Biochemist: What does this nanobody cover on its target, a STAS-like domain-containing protein from Conexibacter? Here are the sequences, each numbered straight along its own chain.
Target, possibly one domain of the full protein: MGVSTTHTTIRPADLFGPVLVGRDEAADLRRDVEQRVEAGERVVFDFSGVVALAPSFADELLAKLPPHALDGGKVAVEHLDRSSSGLVEMAISRRR
Starting nanobody: QVQLQESGGGLVQPGGSLRLSCAASGSTISDKFVGWYRQAPGKQREPVAISPREGKPWYAEPVKGRFTISRDNAQNKVYLQMNSLKPEDTAVYYCWLFDPSRTPTSWGQGTQVTVSS

Computed backbone of the complex, before any changes:
């Protein structure tokens, strides 16, 4: 059985607007991404258009992903500004 | 407990200007995101302008070039200067504060802006 190499780009600002703060929204999106990764997809989070990113949103969406998704290159992050990148890195590092 | 109190709303003719103010208490705004949302009749509340802790403010496309958000961290106040007002700007405007270290976000009670002949 072959493995699909489908790429999916998800733009959180298109889904939730410029302010990403809700844990429930982040958790729902994370679960969808986990299913896509299990199905062999690669997912790119494109953070263009995001102005405010809560550490709790970043934790729930990204830091709670299985390590094989992030470390294995199945999930990538693009277009974070420098301050938001720091928040994401901190959230991920706390779980390692 | 954070409290946000808006003022400066009212009735204005198209092309006119208004300046909204928001006084915050119970929290300093200097290290917070602050902003303005609005809700027109029959529509969902939408972001209008957001001032991050650092960096350039964000504006919704319909208000770019006409609205300017600013803050006075020393007096713990947030402002929205609204120029070239249009009937489509008619809405209740809410002050908004987001503290990255705490949840949930904080909202004001709202101030009515009506743009009409």
């Amino acid at each position: 059985m072959g493995v699909s190499t489908t790429h999916t780009t998800i733009r959180p600002a298109d889904l939730f607007g410029p302010v990403l703060v809700g844990r429930d929204e982040a958790a729902d999106l994370r679960r969808d991404v986990e299913q896509r990764v299990e199905a062999g997809e690669r997912v790119v989070f494109d953070f263009s258009g995001v102005v405010a990113l809560a550490p709790s949103f970043a934790d729930e969406l990204l830091a709670k992903l299985p390590p094989h998704a992030l470390d294995g290159g199945k999930v990538a992050v693009e277009h974070l500004d420098r301050s938001s990148s720091g928040l994401v890195e901190m959230a991920i590092s706390r779980r390692r | 407990q954070v409290q946000l109190q808006e003022s400066g709303g009212g009735l204005v003719q198209p092309g006119g200007s208004l300046r909204l103010s928001c006084a915050a208490s119970g929290s300093t705004i200097s290290d917070k995101f602050v902003g303005w949302y609005r809700q027109a009749p029959g529509k969902q509340r939408e972001p209008v302008a957001i001032s991050p802790r650092e960096g350039k403010p964000w504006y919704a496309e319909p208000v770019k070039g006409r609205f300017t958000i600013s803050r006075d961290n020393a007096q713990n106040k947030v402002y929205l200067q609204m120029n070239s007002l249009k009937p489509e700007d008619t809405a209740v405007y809410y002050c908004w504060l987001f503290d990255p270290s705490r949840t949930p976000t904080s909202w004001g009670q709202g101030t009515q802006v009506t743009v009409s002949s």

Structural biologist: A compact patch built mostly from loops. Pro18, Val19 and Val21 lie on one stretch and Val51 to Ala54 on another, with Pro55 and Ser56 opening a helix beside them. Ser83 and Leu87 sit on a second helix. Much of it is nonpolar, with serines at the edge. Structures and binding changes alike are computed here, not measured.

Biochemist: Suppose the incumbent, for now the starting nanobody, acquires two CDR3 swaps: phenylalanine 98 to leucine and threonine 105 to valine. The starting pose is too uncertain to assign either residue a contact. Which way would binding move?

Structural biologist: Downward, most likely. The new pose is uncertain too, so the contacts don't explain the drop. Leucine does lack phenylalanine's aromatic ring, but the swaps came together and neither can be blamed alone. The incumbent stays.

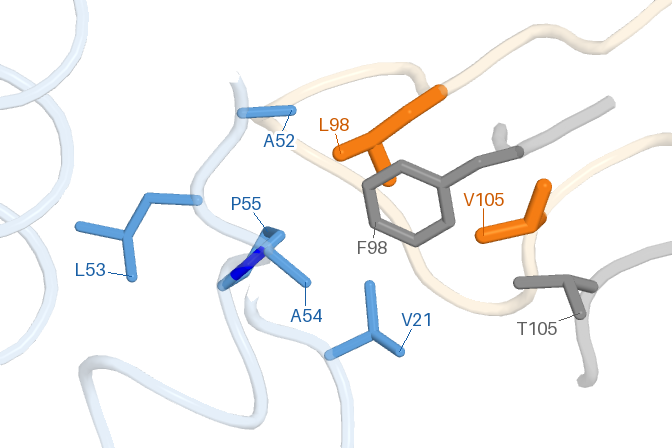
Phenylalanine 98 to leucine and threonine 105 to valine, with old side chains gray, new ones orange, and target residues Val21, Ala52, Leu53, Ala54 and Pro55 blue. In every panel, a dashed line is a polar contact in that particular model; only those that persist from model to model count as bonds in the text.

Biochemist: Next, isoleucine 50 to phenylalanine in CDR2, again with no trustworthy starting contact. Is that variant an upgrade or a downgrade for binding?

Structural biologist: A downgrade, by prediction. No reliable pose shows why; the bulkier ring may simply fit poorly. Isoleucine 50 stays.

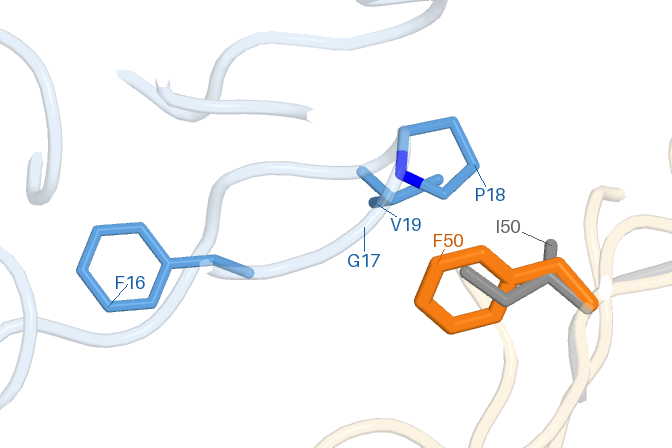
Isoleucine 50 to phenylalanine, the old binder laid onto the new pose, near target residues Phe16, Gly17, Pro18 and Val19.

Biochemist: Now a pair: phenylalanine 33 to leucine in CDR1 and threonine 105 to isoleucine in CDR3. The old contacts are still unclear. Stronger or weaker?

Structural biologist: Weaker, the prediction says. The pose remains unsettled. Losing the ring at 33 could matter, but the pairing hides which swap does the harm. Both are dropped.

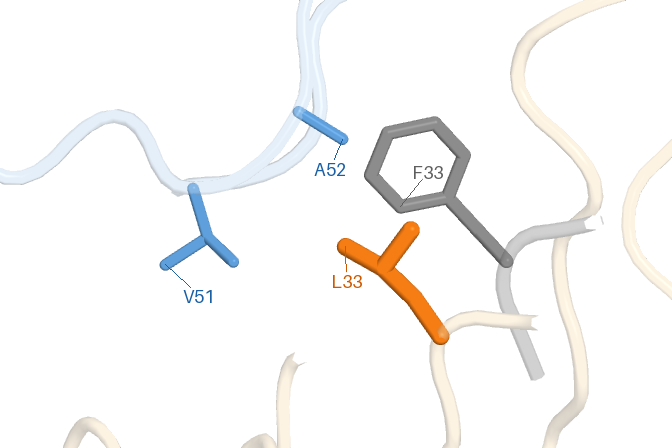
Phenylalanine 33 to leucine, near target residues Val51 and Ala52.

Biochemist: Keep phenylalanine 33 to tyrosine with threonine 103 to aspartate, or drop them? Neither old residue has a dependable contact.

Structural biologist: Keep them; binding is predicted to improve, and this design becomes the incumbent. The pose is now clear enough to read. Tyr33 rests against the target's Val51 and Ala52, while Asp103 hydrogen-bonds to both the side chain and the backbone of Ser56. A polar, acidic side chain plausibly suits that serine, though the gain belongs to the pair.

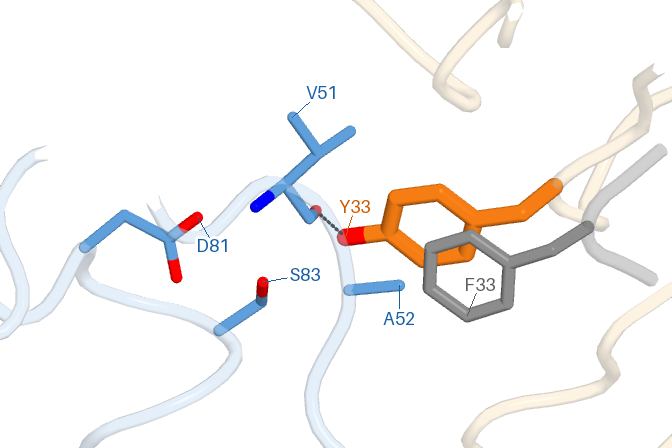
Phenylalanine 33 to tyrosine, near target residues Val51, Ala52, Asp81 and Ser83.

Biochemist: What does tyrosine 33 to glutamate, together with arginine 102 to asparagine in CDR3, do to binding? Tyr33 touches Val51 and Ala52; Arg102 has no lasting contact.

Structural biologist: It weakens binding badly, by prediction, and the pose is no longer dependable. Placing a charge against nonpolar Val51 and Ala52 is a likely cost, but arginine 102 changed as well. The incumbent keeps both old residues.

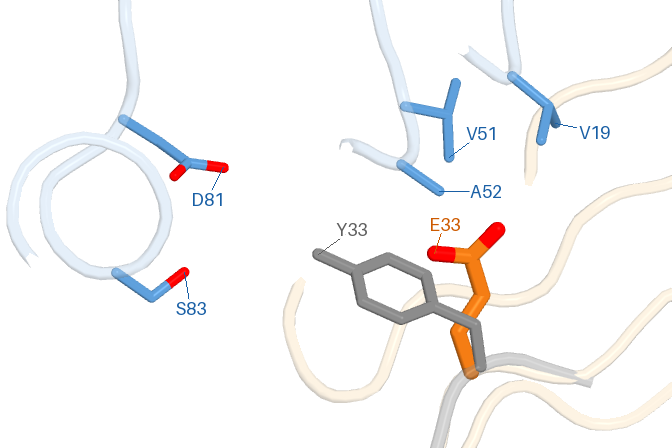
Tyrosine 33 to glutamate, the variant laid onto the earlier design's pose, near target residues Val19, Val51, Ala52, Asp81 and Ser83.

Biochemist: Predict the effect on complex formation of tryptophan 58 to tyrosine in CDR2 plus proline 100 to isoleucine in CDR3. Trp58 covers Pro18 and Val51; Pro100 only grazes Pro55 and Leu87.

Structural biologist: Complex formation is predicted to be disfavoured. The new contacts can't be read with confidence. Tyrosine is smaller than tryptophan and may cover less of the nonpolar surface, though isoleucine 100 could share the blame. Neither swap is carried forward.

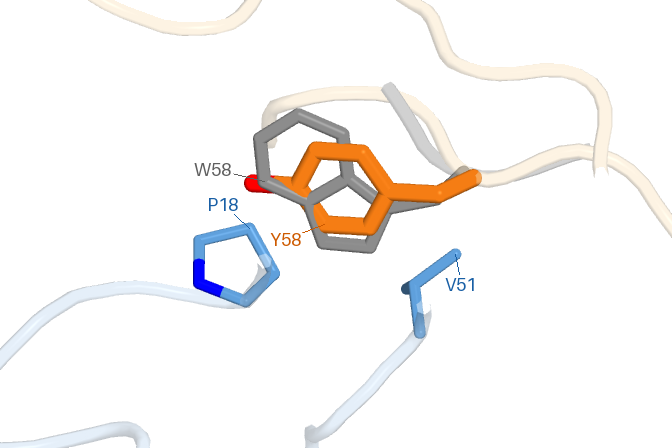
Tryptophan 58 to tyrosine, near target residues Pro18 and Val51.

Biochemist: If the incumbent acquires arginine 53 to serine in CDR2 and phenylalanine 98 to isoleucine, where does binding go? Arg53 lightly meets Ser83; Phe98 nestles among Ala52, Leu53, Ala54 and Pro55.

Structural biologist: Sharply downward, most likely, with no pose to rely on. Isoleucine is nonpolar but has no aromatic ring, which may leave that patch poorly filled. The serine swap clouds the verdict. The incumbent stands.

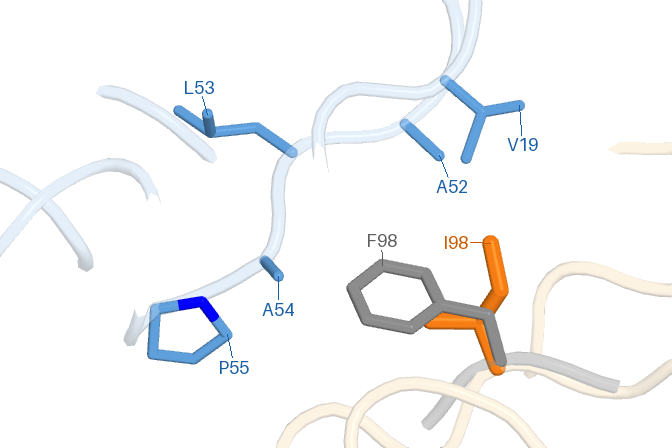
Phenylalanine 98 to isoleucine, the variant laid onto the earlier design's pose, near target residues Val19, Ala52, Leu53, Ala54 and Pro55.

Biochemist: Phenylalanine 98 to tyrosine with aspartate 103 to arginine: upgrade or downgrade? Phe98 has the contacts you just heard, and Asp103 holds Ser56.

Structural biologist: A steep downgrade, by prediction, and the pose is lost. Arginine reverses the charge beside Ser56, while tyrosine brings a hydroxyl to a nonpolar site. Either could hurt; this design can't separate them. Phe98 and Asp103 remain.

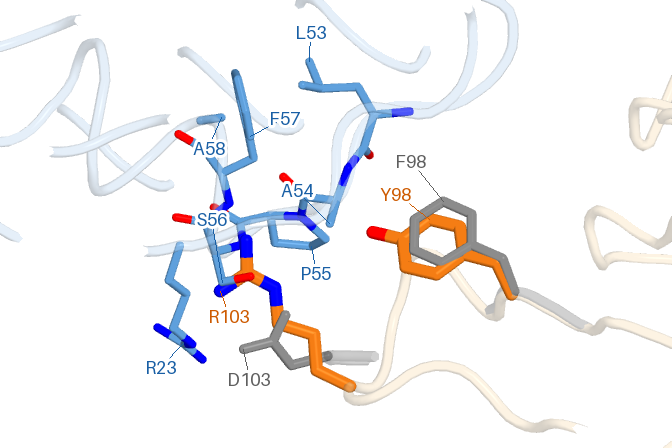
Phenylalanine 98 to tyrosine and aspartate 103 to arginine, the variant laid onto the earlier design's pose, near target residues Arg23, Leu53, Ala54, Pro55, Ser56, Phe57 and Ala58.

Biochemist: Threonine 105 to glutamine, by itself. The threonine just reaches Val21. Would binding be stronger or weaker?

Structural biologist: Stronger, by prediction, so Gln105 joins the incumbent. It now lies firmly against Val21, probably because the longer side chain reaches farther.

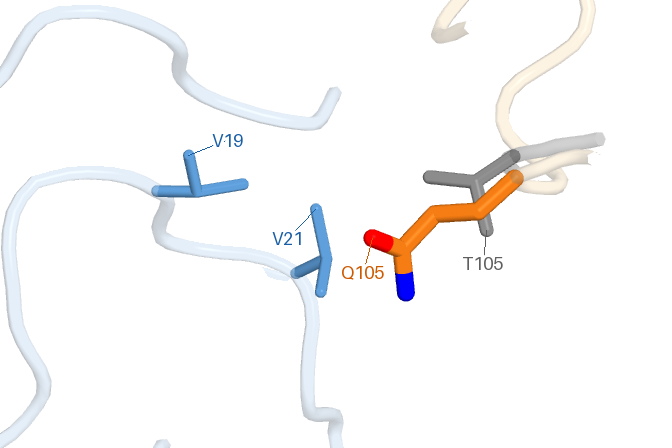
Threonine 105 to glutamine, near target residues Val19 and Val21.

Biochemist: Would you keep proline 100 to valine or drop it? The proline makes only slight contact with Pro55.

Structural biologist: Either way; predicted binding doesn't shift. Valine makes the same slight contact, which fits the flat result. The incumbent retains proline.

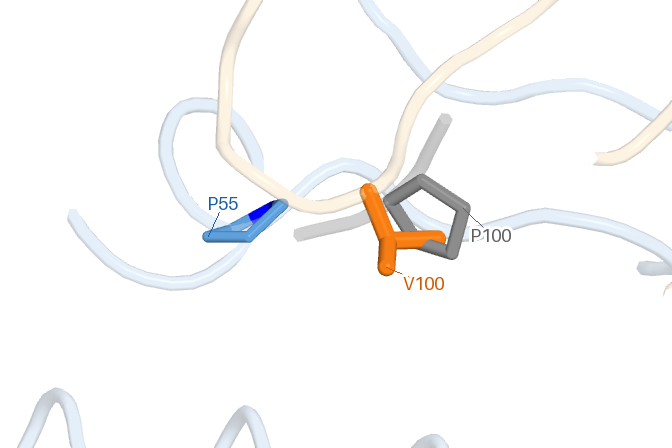
Proline 100 to valine, near target residue Pro55.

Biochemist: What does phenylalanine 98 to histidine do to binding? The phenylalanine now touches Val21, Ala52, Leu53 and Ala54.

Structural biologist: It weakens binding severely, according to the prediction, and no dependable pose remains. This swap stands alone, so the loss is histidine's. It is aromatic but more polar than phenylalanine, a likely mismatch for those nonpolar neighbours. Phe98 stays.

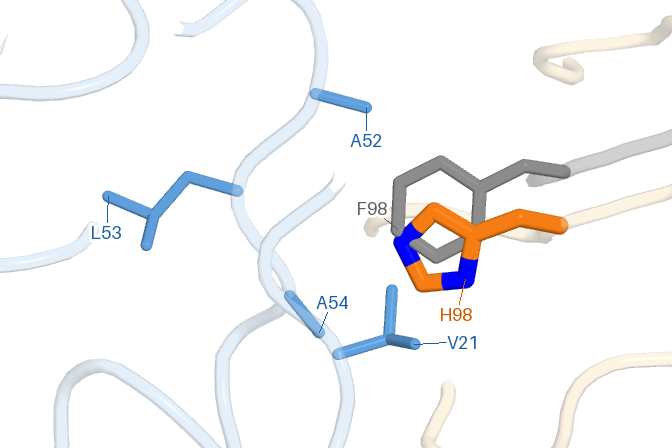
Phenylalanine 98 to histidine, near target residues Val21, Ala52, Leu53 and Ala54.

Biochemist: Predict complex formation for phenylalanine 98 to tyrosine with aspartate 103 to threonine. Phe98 still sits in its nonpolar patch, and Asp103 still hydrogen-bonds to Ser56.

Structural biologist: Strongly disfavoured, by prediction, with the pose again unreliable. Threonine has no charge, and tyrosine is more polar than phenylalanine, so either change may contribute. Both are dropped.

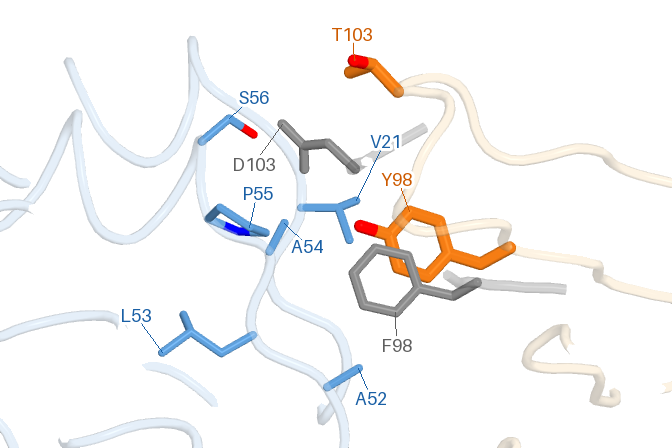
Phenylalanine 98 to tyrosine and aspartate 103 to threonine, near target residues Val21, Ala52, Leu53, Ala54, Pro55 and Ser56.

Biochemist: Say the incumbent acquires proline 100 to valine again, now with serine 101 to aspartate. Pro100 grazes Pro55; Ser101 has no lasting contact. Which direction?

Structural biologist: Upward, most likely, and both swaps are carried forward. Val100 now sits more firmly on Pro55, while Phe98 gives up Leu53. Asp101 itself finds no steady partner. Since valine alone left binding flat, the gain seems to need Asp101, but the contacts don't show how.

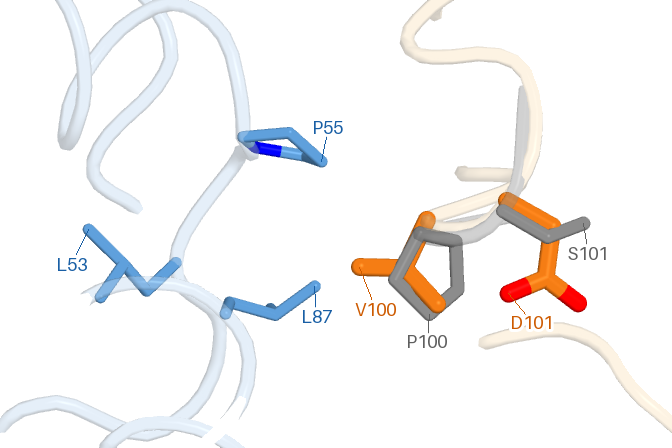
Proline 100 to valine and serine 101 to aspartate, near target residues Leu53, Pro55 and Leu87.

Biochemist: Aspartate 103 to serine, alone. The aspartate touches Pro55 and hydrogen-bonds to Ser56. Upgrade or downgrade?

Structural biologist: A downgrade, by prediction. Ser103 keeps no steady contact with the target. It is polar but shorter and uncharged, so it probably can't replace the aspartate, which stays.

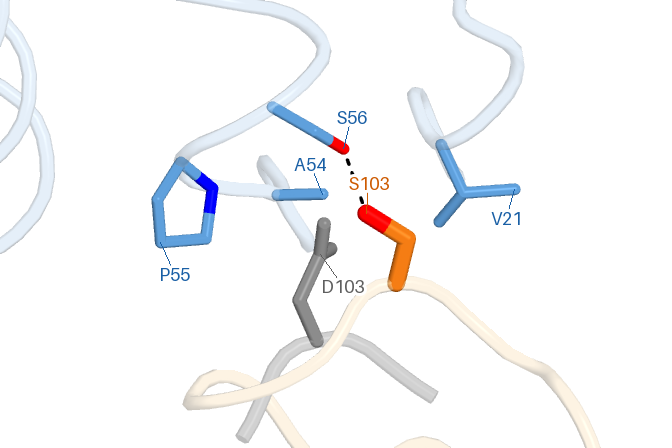
Aspartate 103 to serine, near target residues Val21, Ala54, Pro55 and Ser56.

Biochemist: And aspartate 103 to arginine, alone this time, giving up the same contacts? Stronger or weaker?

Structural biologist: Much weaker, by prediction, and the pose can't be trusted. With no partner swap to confuse matters, arginine is itself harmful here. Its larger size and opposite charge both look unsuitable. Asp103 holds its place.

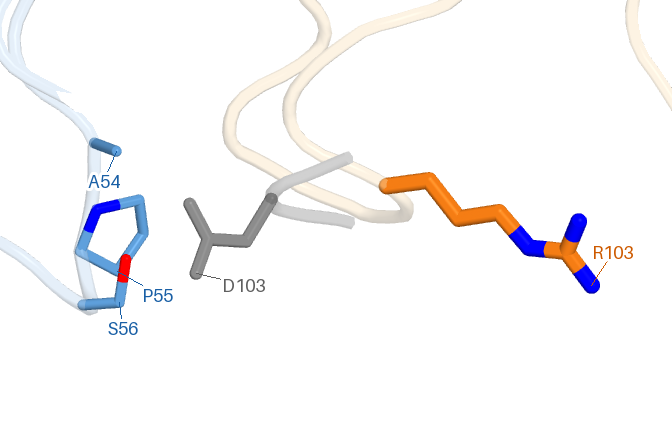
Aspartate 103 to arginine, near target residues Ala54, Pro55 and Ser56.

Biochemist: Keep or drop isoleucine 50 to valine? The isoleucine rests on Pro18 and Val51.

Structural biologist: Drop it; predicted binding suffers greatly. Val50 still meets Val51 but loses Pro18, and the binder's Tyr33 loses its hold on Val51. Valine is slightly smaller, which may be enough to leave Pro18 uncovered. The incumbent keeps isoleucine.

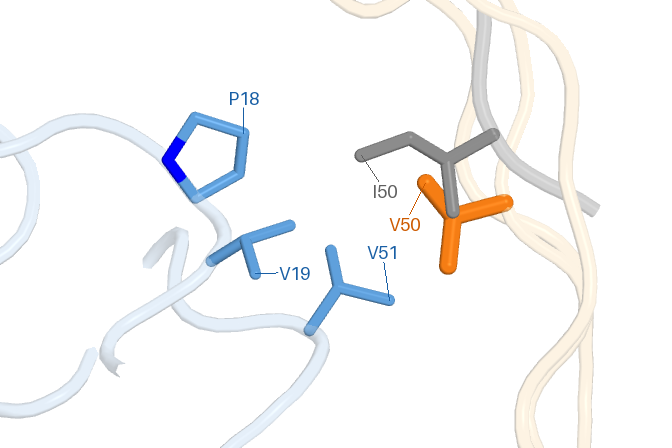
Isoleucine 50 to valine, near target residues Pro18, Val19 and Val51.

Biochemist: What does proline 104 to glutamate in CDR3 do? The proline has no steady contact with the target.

Structural biologist: It strengthens binding by a large margin, the prediction says, and becomes the incumbent. Yet Glu104 has no steady contact either, so the interface doesn't explain the gain.

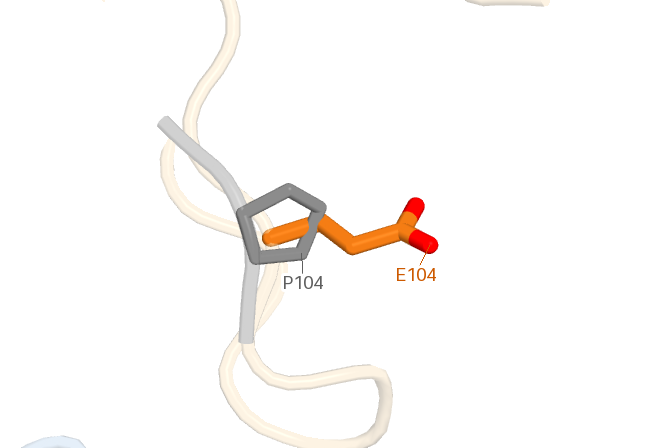
Proline 104 to glutamate, with no target residue close enough to be drawn.

Biochemist: So which design finishes on top?

Structural biologist: That one, predicted far better than the start and with a confident modelled interface. It combines Tyr33, Val100, Asp101, Asp103, Glu104 and Gln105.
Final nanobody: QVQLQESGGGLVQPGGSLRLSCAASGSTISDKYVGWYRQAPGKQREPVAISPREGKPWYAEPVKGRFTISRDNAQNKVYLQMNSLKPEDTAVYYCWLFDVDRDEQSWGQGTQVTVSS

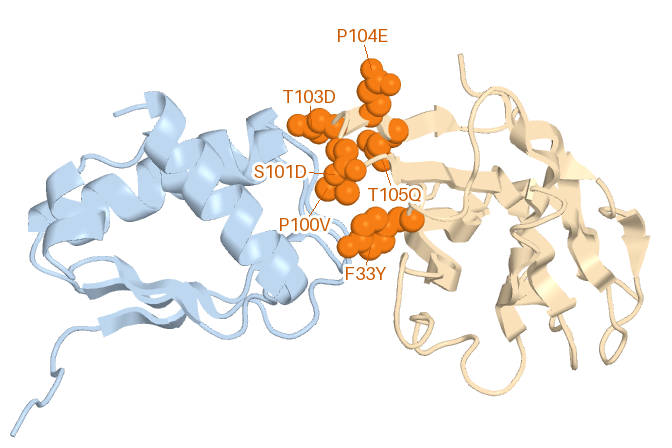
The whole final complex, target pale blue and binder pale orange, with the side chains that differ from the start as orange spheres.

Biochemist: What does this target want from a binder?

Structural biologist: The predictions favor nonpolar coverage with one well-placed acid. On the binder, Ile50, Trp58 and framework Pro47 cover the target's Pro18, and Trp58 also reaches Val51. At 50, both a larger phenylalanine and a smaller valine lose ground, so keep isoleucine. Keep Trp58 too, though its only replacement came with another swap.

Tyr33 suits Val51 and Ala52; avoid glutamate there, with some doubt because it was never tried alone. Trp96 covers Val19. Phe98 fills the patch around Val21, Ala52 and Ala54. Histidine clearly fails there in the predictions, while leucine, isoleucine and tyrosine fared badly only in company.

Position 103 wants aspartate for Ser56: serine alone is worse, and arginine alone much worse. Position 105 favors a long glutamine against Val21. Val100 adds contact with Pro55, but helps only alongside Asp101. Asp101 and Glu104 are worth keeping on the predictions, with their reasons left open.